User: The target is 3-deoxy-D-manno-octulosonate 8-phosphate phosphatase of the YrbI family, a bacterial enzyme; the chain shown may be one domain of it. The binder is a 70-residue miniprotein. How does the starting design sit?
Target sequence: MKQIDMILTDIDGVWTDGGLYFSQTEESMKRFSVYDGWGIRYCRNLNIPVGIITAEDLPMASLIGKKFKTPYIFTAVSDKLETGKTLAEQLNISMERVAYIGDDLNDLPLLRAVGFSGCPTNAPIWVKREVDYVCQTQGGYGAFREFVEHILQDRKDFQHLIEIYAQKGRYVQ
Starting design: MRYSVLARRSGGRATVFLRRRDPETGTTIIRQITEPVPTAGRDKKYEIELPAGISLERAIELAREVAREL

This is the structural model for those sequences.
């Protein structure tokens, strides 16, 4: 696998199951899985920048940043490809070394442009046919974590990181 | 809390973002202000730091003014 230096991700349909939750007084809620927080934790410990790209205005962006410590969050995005290129250029990272996980048709331009692409198992067939990796996990249940682990699995520094976490778990017990 | 405006003309397209960095978490939140639009101008990018304490609505207005000049 090509070495990946940055990971980009959609949020709705990837970090969530795509569910929309409306009320008369609140516009929406989102349900996130703690499993995807591990994907961010891996990347942070290995100095791999992660960017969330969403078409939504995303009022909760600050809460997501606080909870998961996501380095970059792009909101109100109308052109995900242009946004992904902008961040890659800012960080001096070739698009060939960028990975992106998305779940729907508006993700296709960016999915086609990155060096490694993926989607959750619940993505439409039109997206699954285009990506390098179809996750076994559905959005909202750890698909982002699976995507990250798949990208990192053969790296020696990642394998060492996993060993360290396994030892800490035994010590805390 | 500080906002800055990121203005970019590249590859024949121009767009403006509003950027904010949370000092407690290090998260950078970047809102797209304008759709990328065709432009004839030369490639150019710059960042303008906005005054401390202005509201989000005021920061968006200032970013849109930058976009009209870009």
């Amino acid at each position: 696998m090509k070495q990946i230096d940055m990971i980009l991700t959609d949020i709705d349909g990837v970090w969530t199951d795509g569910g929309l939750y409306f009320s008369q007084t609140e516009e929406s809620m989102k349900r996130f899985s703690v499993y995807d927080g591990w994907g961010i934790r891996y990347c942070r410990n290995l100095n791999i920048p992660v960017g969330i790209i969403t078409a939504e205005d995303l009022p909760m962006a600050s809460l997501i940043g606080k909870k998961f410590k996501t380095p970059y969050i792009f909101t109100a995005v109308s052109d995900k490809l242009e946004t992904g290129k902008t961040l890659a250029e800012q960080l001096n990272i070739s698009m060939e070394r960028v990975a992106y996980i998305g779940d729907d048709l508006n993700d296709l331009p960016l999915l086609r442009a990155v060096g490694f692409s993926g989607c959750p198992t619940n993505a439409p067939i039109w997206v699954k046919r285009e990506v390098d990796y179809v996750c076994q996990t559905q959005g909202g249940y750890g698909a982002f974590r699976e995507f990250v682990e798949h990208i990192l699995q053969d790296r020696k520094d990642f394998q060492h990181l996993i060993e360290i976490y396994a030892q800490k778990g035994r010590y805390v017990q | 809390m500080r906002y800055s405006v990121l203005a970019r003309r590249s590859g024949g397209r121009a767009t403006v973002f509003l950027r904010r960095r949370d000092p407690e978490t290090g998260t950078t939140i970047i809102r797209q202000i304008t759709e990328p639009v065709p432009t004839a101008g030369r490639d150019k990018k710059y960042e303008i730091e906005l005054p401390a304490g202005i509201s989000l609505e005021r920061a968006i207005e200032l970013a849109r003014e930058v976009a009209r000049e870009l």

Reply: Its third strand, around Thr28 to Gln32, lies alongside the target strand Tyr72 to Thr75, and the two backbones hydrogen-bond. The binder's Ile29 rests on the target helix at Ala61 and Ser62, its Ile30 covers the target's Phe74, and its Arg31 forms a salt bridge with the target's Asp57. At the strand's end, the binder's Gln32 hydrogen-bonds to the target's Ser78. On the first strand, Arg8 pairs with the target's Glu82 and Glu89, acids on a neighbouring helix. Everything said here about binding, structures and outcomes alike, comes from a model's prediction, not from a bench experiment.

User: Imagine a version that differs only by aspartate in place of Lys44 and proline in place of Glu49. How would its affinity compare?

Reply: Both residues sit on the binder's fourth strand, and neither touches the target. The predicted affinity is higher than the reference, so both substitutions are carried forward. The new residues make no contact either. Elsewhere, the binder's Ile29 now reaches the target's Ile73, while its Pro36 loses Asp79 and Glu82. These contacts don't explain the gain, or say which substitution matters.

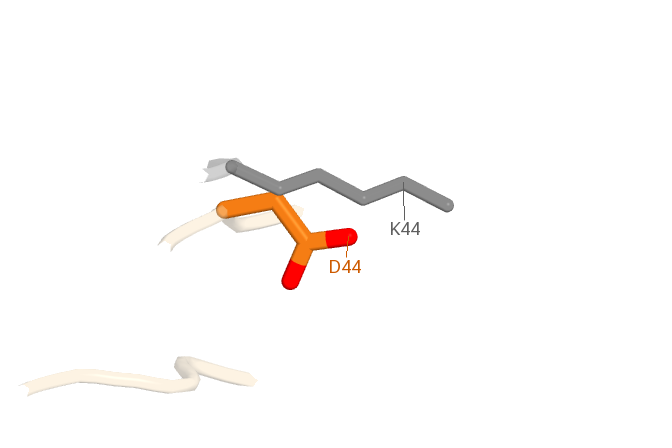
Aspartate (orange) in place of Lys44 (gray); target residues would be blue, but none is close enough to be drawn. Each close-up shows one of several predicted models, with close polar atoms joined by dashes; the text follows the consensus of the predictions, so the two can differ.

User: Next round: histidine in place of Arg8, tyrosine in place of Ser10 and glutamine in place of Arg20. Would you expect these to help the binder engage the target?

Reply: In the running best, Arg8 leans on the target's Thr86 and holds a salt bridge with Glu89. Ser10 hydrogen-bonds to the target's Glu82, and Arg20, on the second strand, to its Ser62. No, the prediction is that they hinder engagement, and the running best stands. His8 only grazes Thr86, Tyr10 only grazes Glu82, and Gln20 keeps the bond to Ser62. A likely factor is the loss of arginine's full positive charge beside the target's acids, though three changes came together.

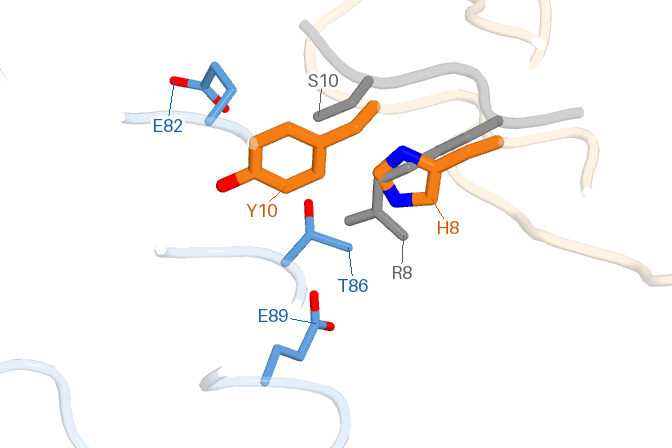
Histidine in place of Arg8 and tyrosine in place of Ser10, with the target's Glu82, Thr86 and Glu89.

User: Is this binder improved by histidine in place of Arg20, valine in place of Ile29 and tyrosine in place of Arg31?

Reply: Arg20 bonds to the target's Ser62, Ile29 nestles against Ala61, Ser62 and Ile73, and Arg31 pairs with Asp57. It appears not; predicted binding worsens by a large margin, and none of the three is kept. The model can't settle on a way to dock this variant, so there are no new contacts to read. Tyrosine can't replace arginine's charge opposite Asp57, which may contribute, but the round doesn't separate the three.

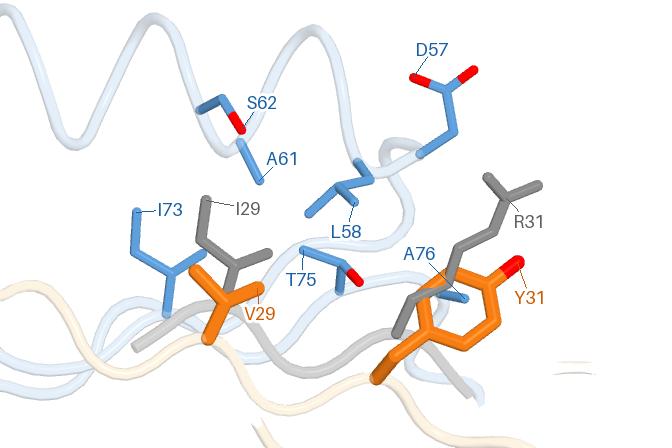
Valine in place of Ile29 and tyrosine in place of Arg31, near the target's Asp57, Ala61, Ser62 and Ile73.

User: Is serine in place of both Arg20 and Thr27 a gain-of-affinity change?

Reply: Arg20 has its bond to the target's Ser62. Thr27, at the start of the third strand, rests on the target's Gly65 and Ile73 and hydrogen-bonds to the backbone of Thr70. No, the pair is predicted to reduce affinity, so both are dropped. Ser20 touches nothing. Ser27 still bonds to the Thr70 backbone, and to Gly65's as well, but no longer rests on Gly65 or Ile73. Serine lacks threonine's methyl group, so lost nonpolar contact is a plausible part of the cost.

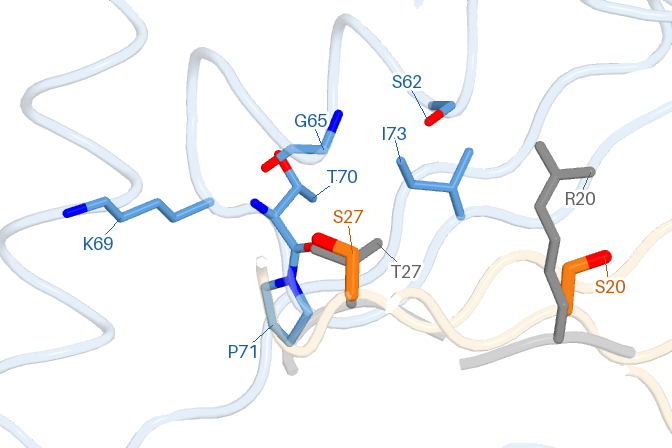
Serine in place of Thr27 and of Arg20, with the target's Ser62, Gly65, Thr70 and Ile73.

User: Imagine a version that differs from the running best only by histidine in place of Arg31 and valine in place of Pro36. How does its affinity compare?

Reply: Arg31 holds the salt bridge with the target's Asp57; Pro36, in the loop after the strand, only brushes Ser78. The predicted affinity is far lower than the reference, and neither substitution is kept. His31 finds new partners, lying on the target's Leu58 and Ala76 and hydrogen-bonding to Thr75, but gives up Asp57. Val36 touches nothing, and Ile29 loses Ser62 and Ile73. The likeliest reading is that the new contacts don't make up for the lost charge pair.

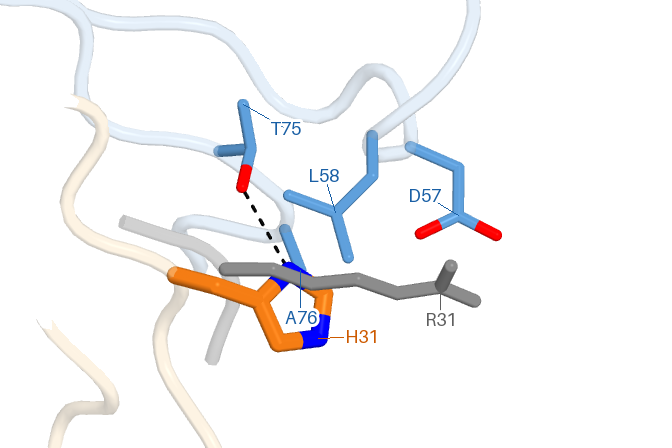
Histidine in place of Arg31, with the target's Asp57, Leu58, Thr75 and Ala76.

User: Would arginine in place of Ser10, tryptophan in place of Ile30 and glutamine in place of Glu35 help the binder engage the target?

Reply: Ser10 bonds to the target's Glu82, Ile30 pairs with the strand at Ile73 and Thr75 while covering Phe74, and Glu35 lightly meets Ser78. No, they are predicted to hinder engagement, and the running best stays. Yet contacts are added: Arg10 forms salt bridges with Glu82 and Glu89, and Trp30 spreads onto Thr86 and Gln90. Gln35 changes little. Arg8, meanwhile, loses Thr86. Perhaps two arginines now compete for the same acids, but the contacts don't settle it.

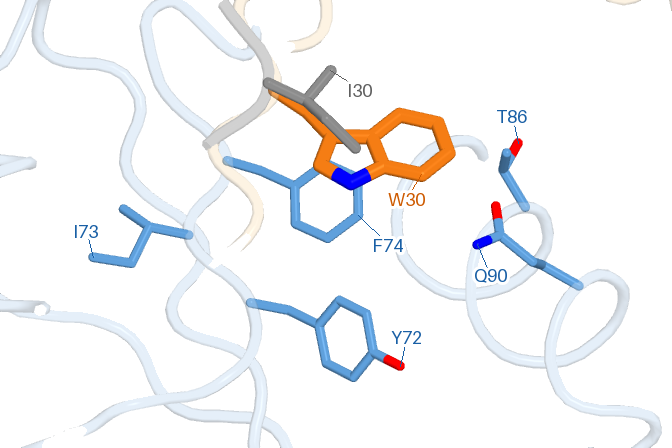
Tryptophan in place of Ile30, with the target's Ile73, Phe74, Thr86 and Gln90.

User: Is the binder improved by glycine in place of Ser10, serine in place of Gly26 and arginine in place of Gln32?

Reply: Ser10 bonds to the target's Glu82 and Gly26 skims Pro71. Gln32 does more: it pairs with Thr75 through its backbone, lies on Ala76 and Val77, and hydrogen-bonds to Ser78. It appears not; binding is predicted to be far worse, and all three are dropped. No reliable docking emerges, so the new side chains can't be placed. Losing Gln32's bonds to Ser78 may matter, but that is only an inference from what was there before.

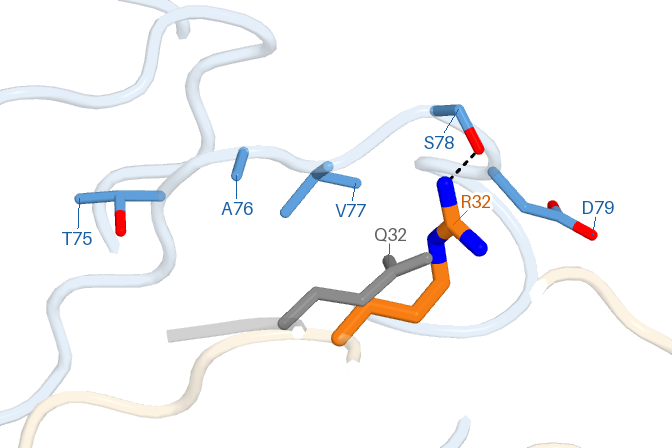
Arginine in place of Gln32, with the target's Thr75, Ala76, Val77 and Ser78.

User: Is the set of alanine in place of Ser10, alanine in place of Gly26 and aspartate in place of Glu35 a gain-of-affinity change?

Reply: The old contacts are Ser10's bond to the target's Glu82, Gly26's slight touch on Pro71 and Glu35's on Ser78. No, predicted affinity falls, and the set is not adopted. Asp35 gains a hydrogen bond to Ser78, and Pro36 regains Asp79 and Glu82. Ala26 sits as the glycine did, while Ala10 touches nothing. Alanine's side chain can't hydrogen-bond, so the lost link to Glu82 is one candidate reason.

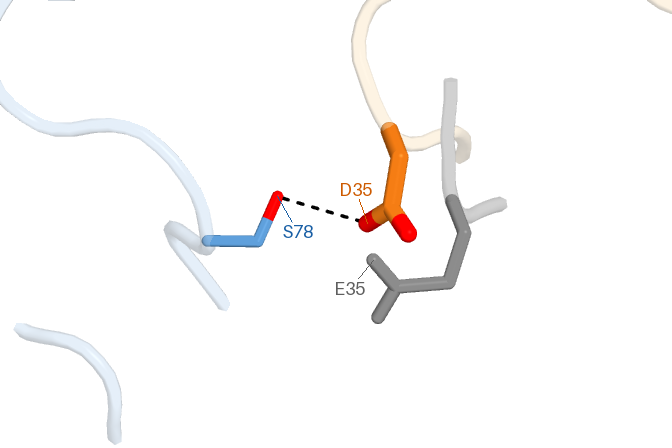
Aspartate in place of Glu35, with the target's Ser78.

User: Imagine the running best with only glutamate in place of Arg8 and tyrosine in place of Arg19. How does its affinity compare?

Reply: Arg8 rests on the target's Thr86 and pairs with Glu89; Arg19, on the second strand, has no steady contact. The predicted affinity is far lower, and both substitutions are dropped. The model finds no dependable placement for this variant. A negative Glu8 would face the target's own acids, so repulsion is a reasonable inference, though Tyr19 came along with it.

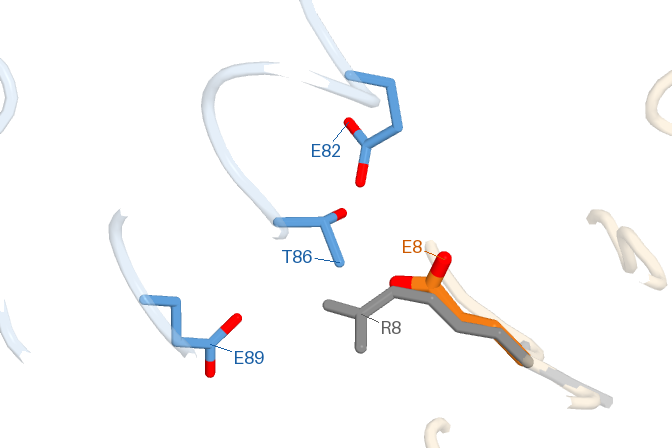
Glutamate in place of Arg8, laid onto the earlier design's pose, with the target's Glu82, Thr86 and Glu89.

User: Would threonine in place of Ser10 and arginine in place of Gln32 be expected to help engagement?

Reply: Ser10 bonds to the target's Glu82, and Gln32 spans Thr75 to Ser78. No, they are predicted to hinder it badly, and the running best is unchanged. This time the contacts are visible. Thr10 merely skims Glu82. Arg32 keeps its backbone pairing with Thr75 and bonds to the backbone of Ala76, but loses Val77 and Ser78. Arg20 also lets go of Ser62. Arginine seems a poor stand-in for glutamine's neutral, polar side chain here, with Thr10 as a possible accomplice.

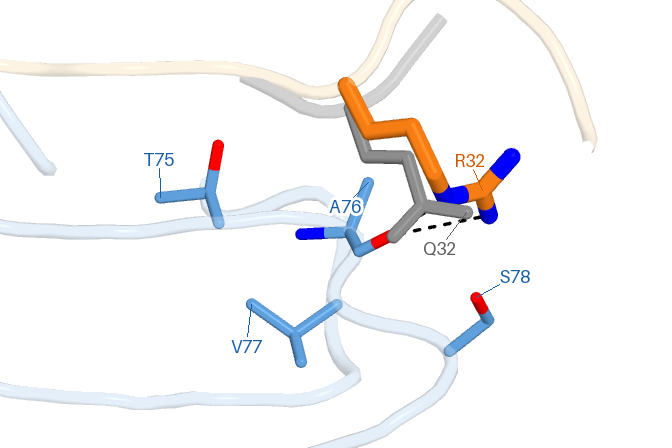
Arginine in place of Gln32, with the target's Thr75, Ala76, Val77 and Ser78.

User: Is the binder improved by methionine in place of Ile29 and glutamate in place of Arg31?

Reply: Ile29 sits against the target's Ala61, Ser62 and Ile73, and Arg31 pairs with Asp57. It appears not; predicted binding is far worse, and neither is kept. Again no trustworthy docking results. Glu31 would set one negative charge against another at Asp57, a probable cause, but Met29's share can't be separated.

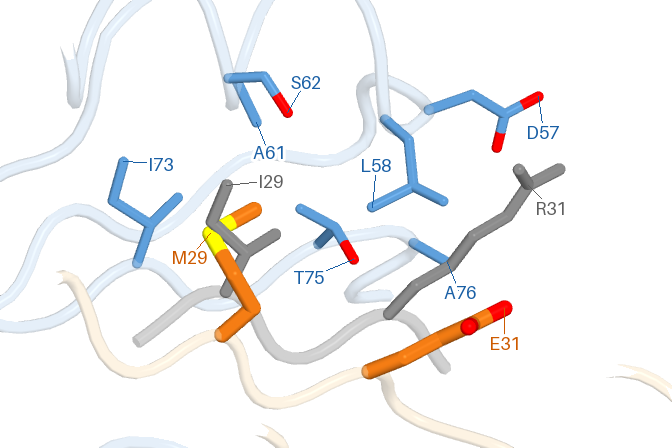
Methionine in place of Ile29 and glutamate in place of Arg31, near the target's Asp57, Ala61, Ser62 and Ile73.

User: Is glutamine in place of Arg20 with tyrosine in place of Thr28 a gain-of-affinity change?

Reply: Arg20 bonds to the target's Ser62; Thr28 pairs with the backbones of Pro71 and Ile73 and lies on Tyr72. No, predicted affinity is about unchanged, and the running best stays as it is. Tyr28 repeats the threonine's contacts, while Gln20 loses Ser62. The binder's Glu24 now forms a salt bridge with the target's Lys66, which may offset that loss.

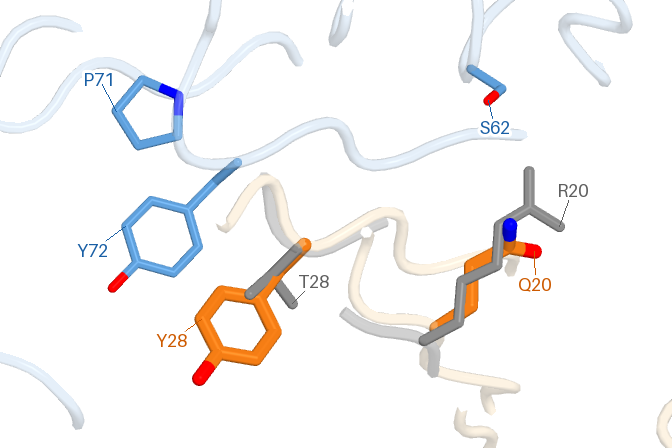
Tyrosine in place of Thr28 and glutamine in place of Arg20, with the target's Ser62, Pro71 and Tyr72.

User: Imagine only isoleucine in place of Thr28 and glutamine in place of Glu35. How does the affinity compare with the running best?

Reply: Thr28 pairs with the target strand and covers Tyr72; Glu35 lightly meets Ser78. The predicted affinity is comparable, and neither substitution is adopted. Ile28 and Gln35 keep the old contacts, and the salt bridge from Glu24 to the target's Lys66 appears again. With the contacts at both positions preserved, a small net effect is unsurprising.

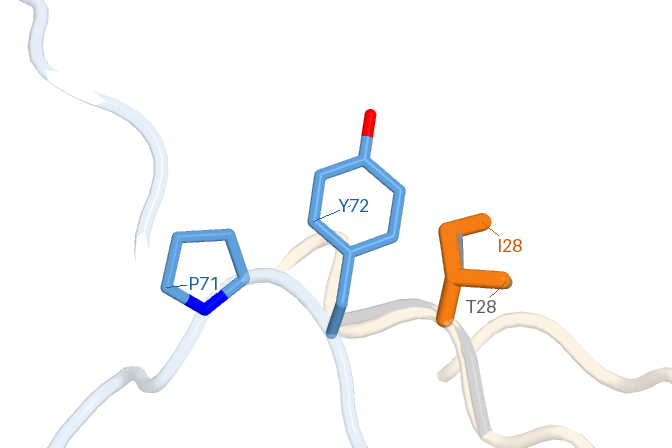
Isoleucine in place of Thr28, with the target's Pro71 and Tyr72.

User: Would serine in place of Thr25, isoleucine in place of Thr28 and leucine in place of Lys45 help the binder engage the target?

Reply: Thr25, in the loop before the third strand, rests on the target's Lys66. Thr28 has its strand pairing and Tyr72, and Lys45, on the fourth strand, touches nothing. Yes, they are predicted to help, and all three are carried forward. Ser25 and Ile28 keep the old contacts. Leu45 now lies on the target's Glu89 and Gln90, and Glu24 forms its salt bridge with Lys66. Leucine's nonpolar surface may suit the carbon portions of those helix side chains, but the round doesn't isolate it.

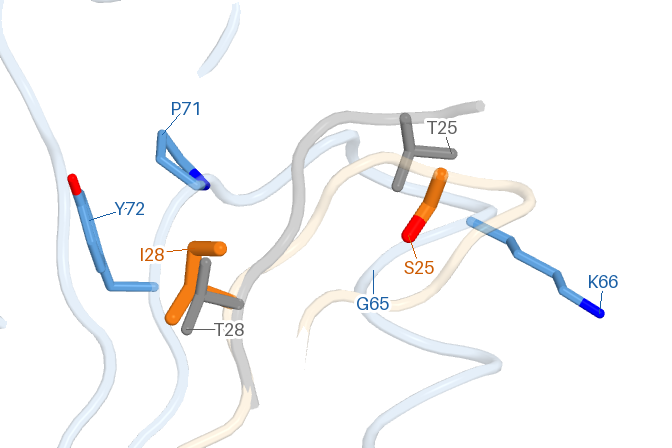
Isoleucine in place of Thr28 and serine in place of Thr25, with the target's Gly65, Lys66, Pro71 and Tyr72.

User: Is the new running best improved by tyrosine in place of Phe17 and phenylalanine in place of Ile30?

Reply: Phe17, on the second strand, lies against the target's Phe74 and Thr86; Ile30 pairs with Ile73 and Thr75 and covers Phe74. It appears so, by prediction, and both are carried forward. Tyr17 stays on Phe74, gives up Thr86 and hydrogen-bonds to Thr83. Phe30 keeps its partners and adds a backbone hydrogen bond to Thr75. Tyrosine's hydroxyl, which phenylalanine lacks, makes the Thr83 bond possible and may be part of the gain.

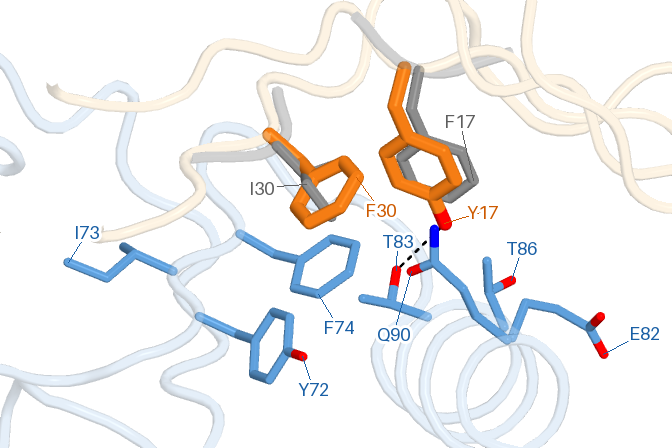
Phenylalanine in place of Ile30 and tyrosine in place of Phe17, with the target's Phe74, Thr83 and Thr86.

User: Is glutamate in place of Arg2 with threonine in place of Glu47 a gain-of-affinity change?

Reply: Arg2 is near the binder's start and touches nothing; Glu47, on the fourth strand, just reaches the target's Gln90. No, affinity is predicted to stay about the same, and neither is adopted. Glu2 remains free of the target and Thr47 has the same faint touch. With no contact really altered, there is little to shift binding.

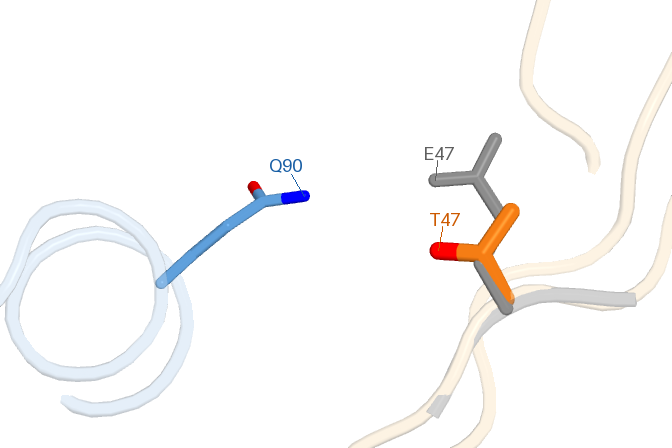
Threonine in place of Glu47, with the target's Gln90.

User: Imagine only valine in place of Phe30 and proline in place of Glu35. How does the affinity compare?

Reply: Phe30 pairs with the target strand, covers Phe74 and has the extra backbone bond to Thr75; Glu35 now hydrogen-bonds to Ser78. The predicted affinity is roughly unchanged, so the running best stays. Val30 keeps the pairing and Phe74 but loses the extra bond. Pro35 only skims Ser78, while Pro36 regains Asp79. This hints that a nonpolar side chain at 30 matters more than an aromatic one.

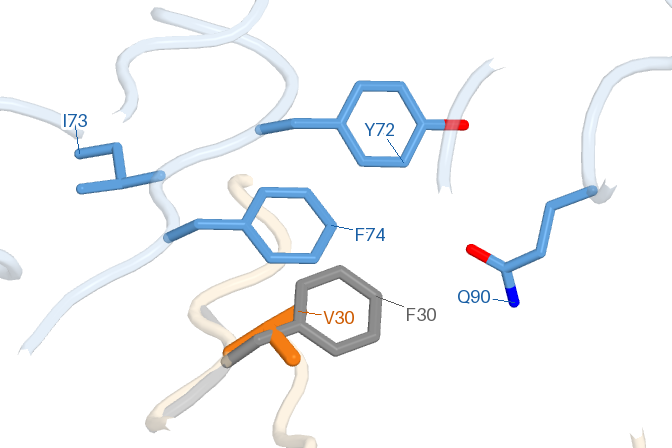
Valine in place of Phe30, with the target's Tyr72, Ile73, Phe74 and Gln90.

User: So which design ends up best, and what does this target want from a binder?

Reply: The best is the one that took in Tyr17 and Phe30, on top of Ser25, Ile28, Asp44, Leu45 and Pro49. It is predicted to be far better than the start, with a confidently modelled interface.
Best design: MRYSVLARRSGGRATVYLRRRDPESGTIIFRQITEPVPTAGRDDLYEIPLPAGISLERAIELAREVAREL

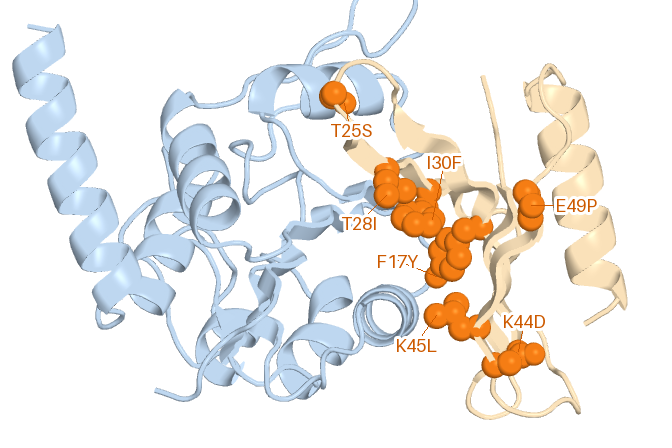
The whole complex, target pale blue and binder pale orange, with side chains that differ from the start as orange spheres.

The predictions favor a third strand that pairs with the target's Pro71 to Thr75. Within it, position 31 wants a positive charge for Asp57: tyrosine, histidine and glutamate all came with large losses, though never alone. Position 32 wants glutamine, which reaches Ser78; arginine fared far worse both times, again in company. Threonine at 27 looks better than serine. Position 30 wants a nonpolar side chain over Phe74, and oversized tryptophan is doubtful. Position 28 tolerates threonine, tyrosine or isoleucine. Keeping Ile29 is prudent, but its replacements always came with changes at 31.

On the first strand, position 8 wants arginine facing the target's Glu82 and Glu89; avoid a negative charge there. Ser10 is best left alone, since every round that replaced it did worse, always with other changes. Tyrosine at 17 and leucine at 45 add plausible contacts with the same helix, and Glu24 suits Lys66. Arg20's bond to Ser62 seems helpful but not clearly essential. The gain that came with Asp44 and Pro49 remains unexplained by contacts.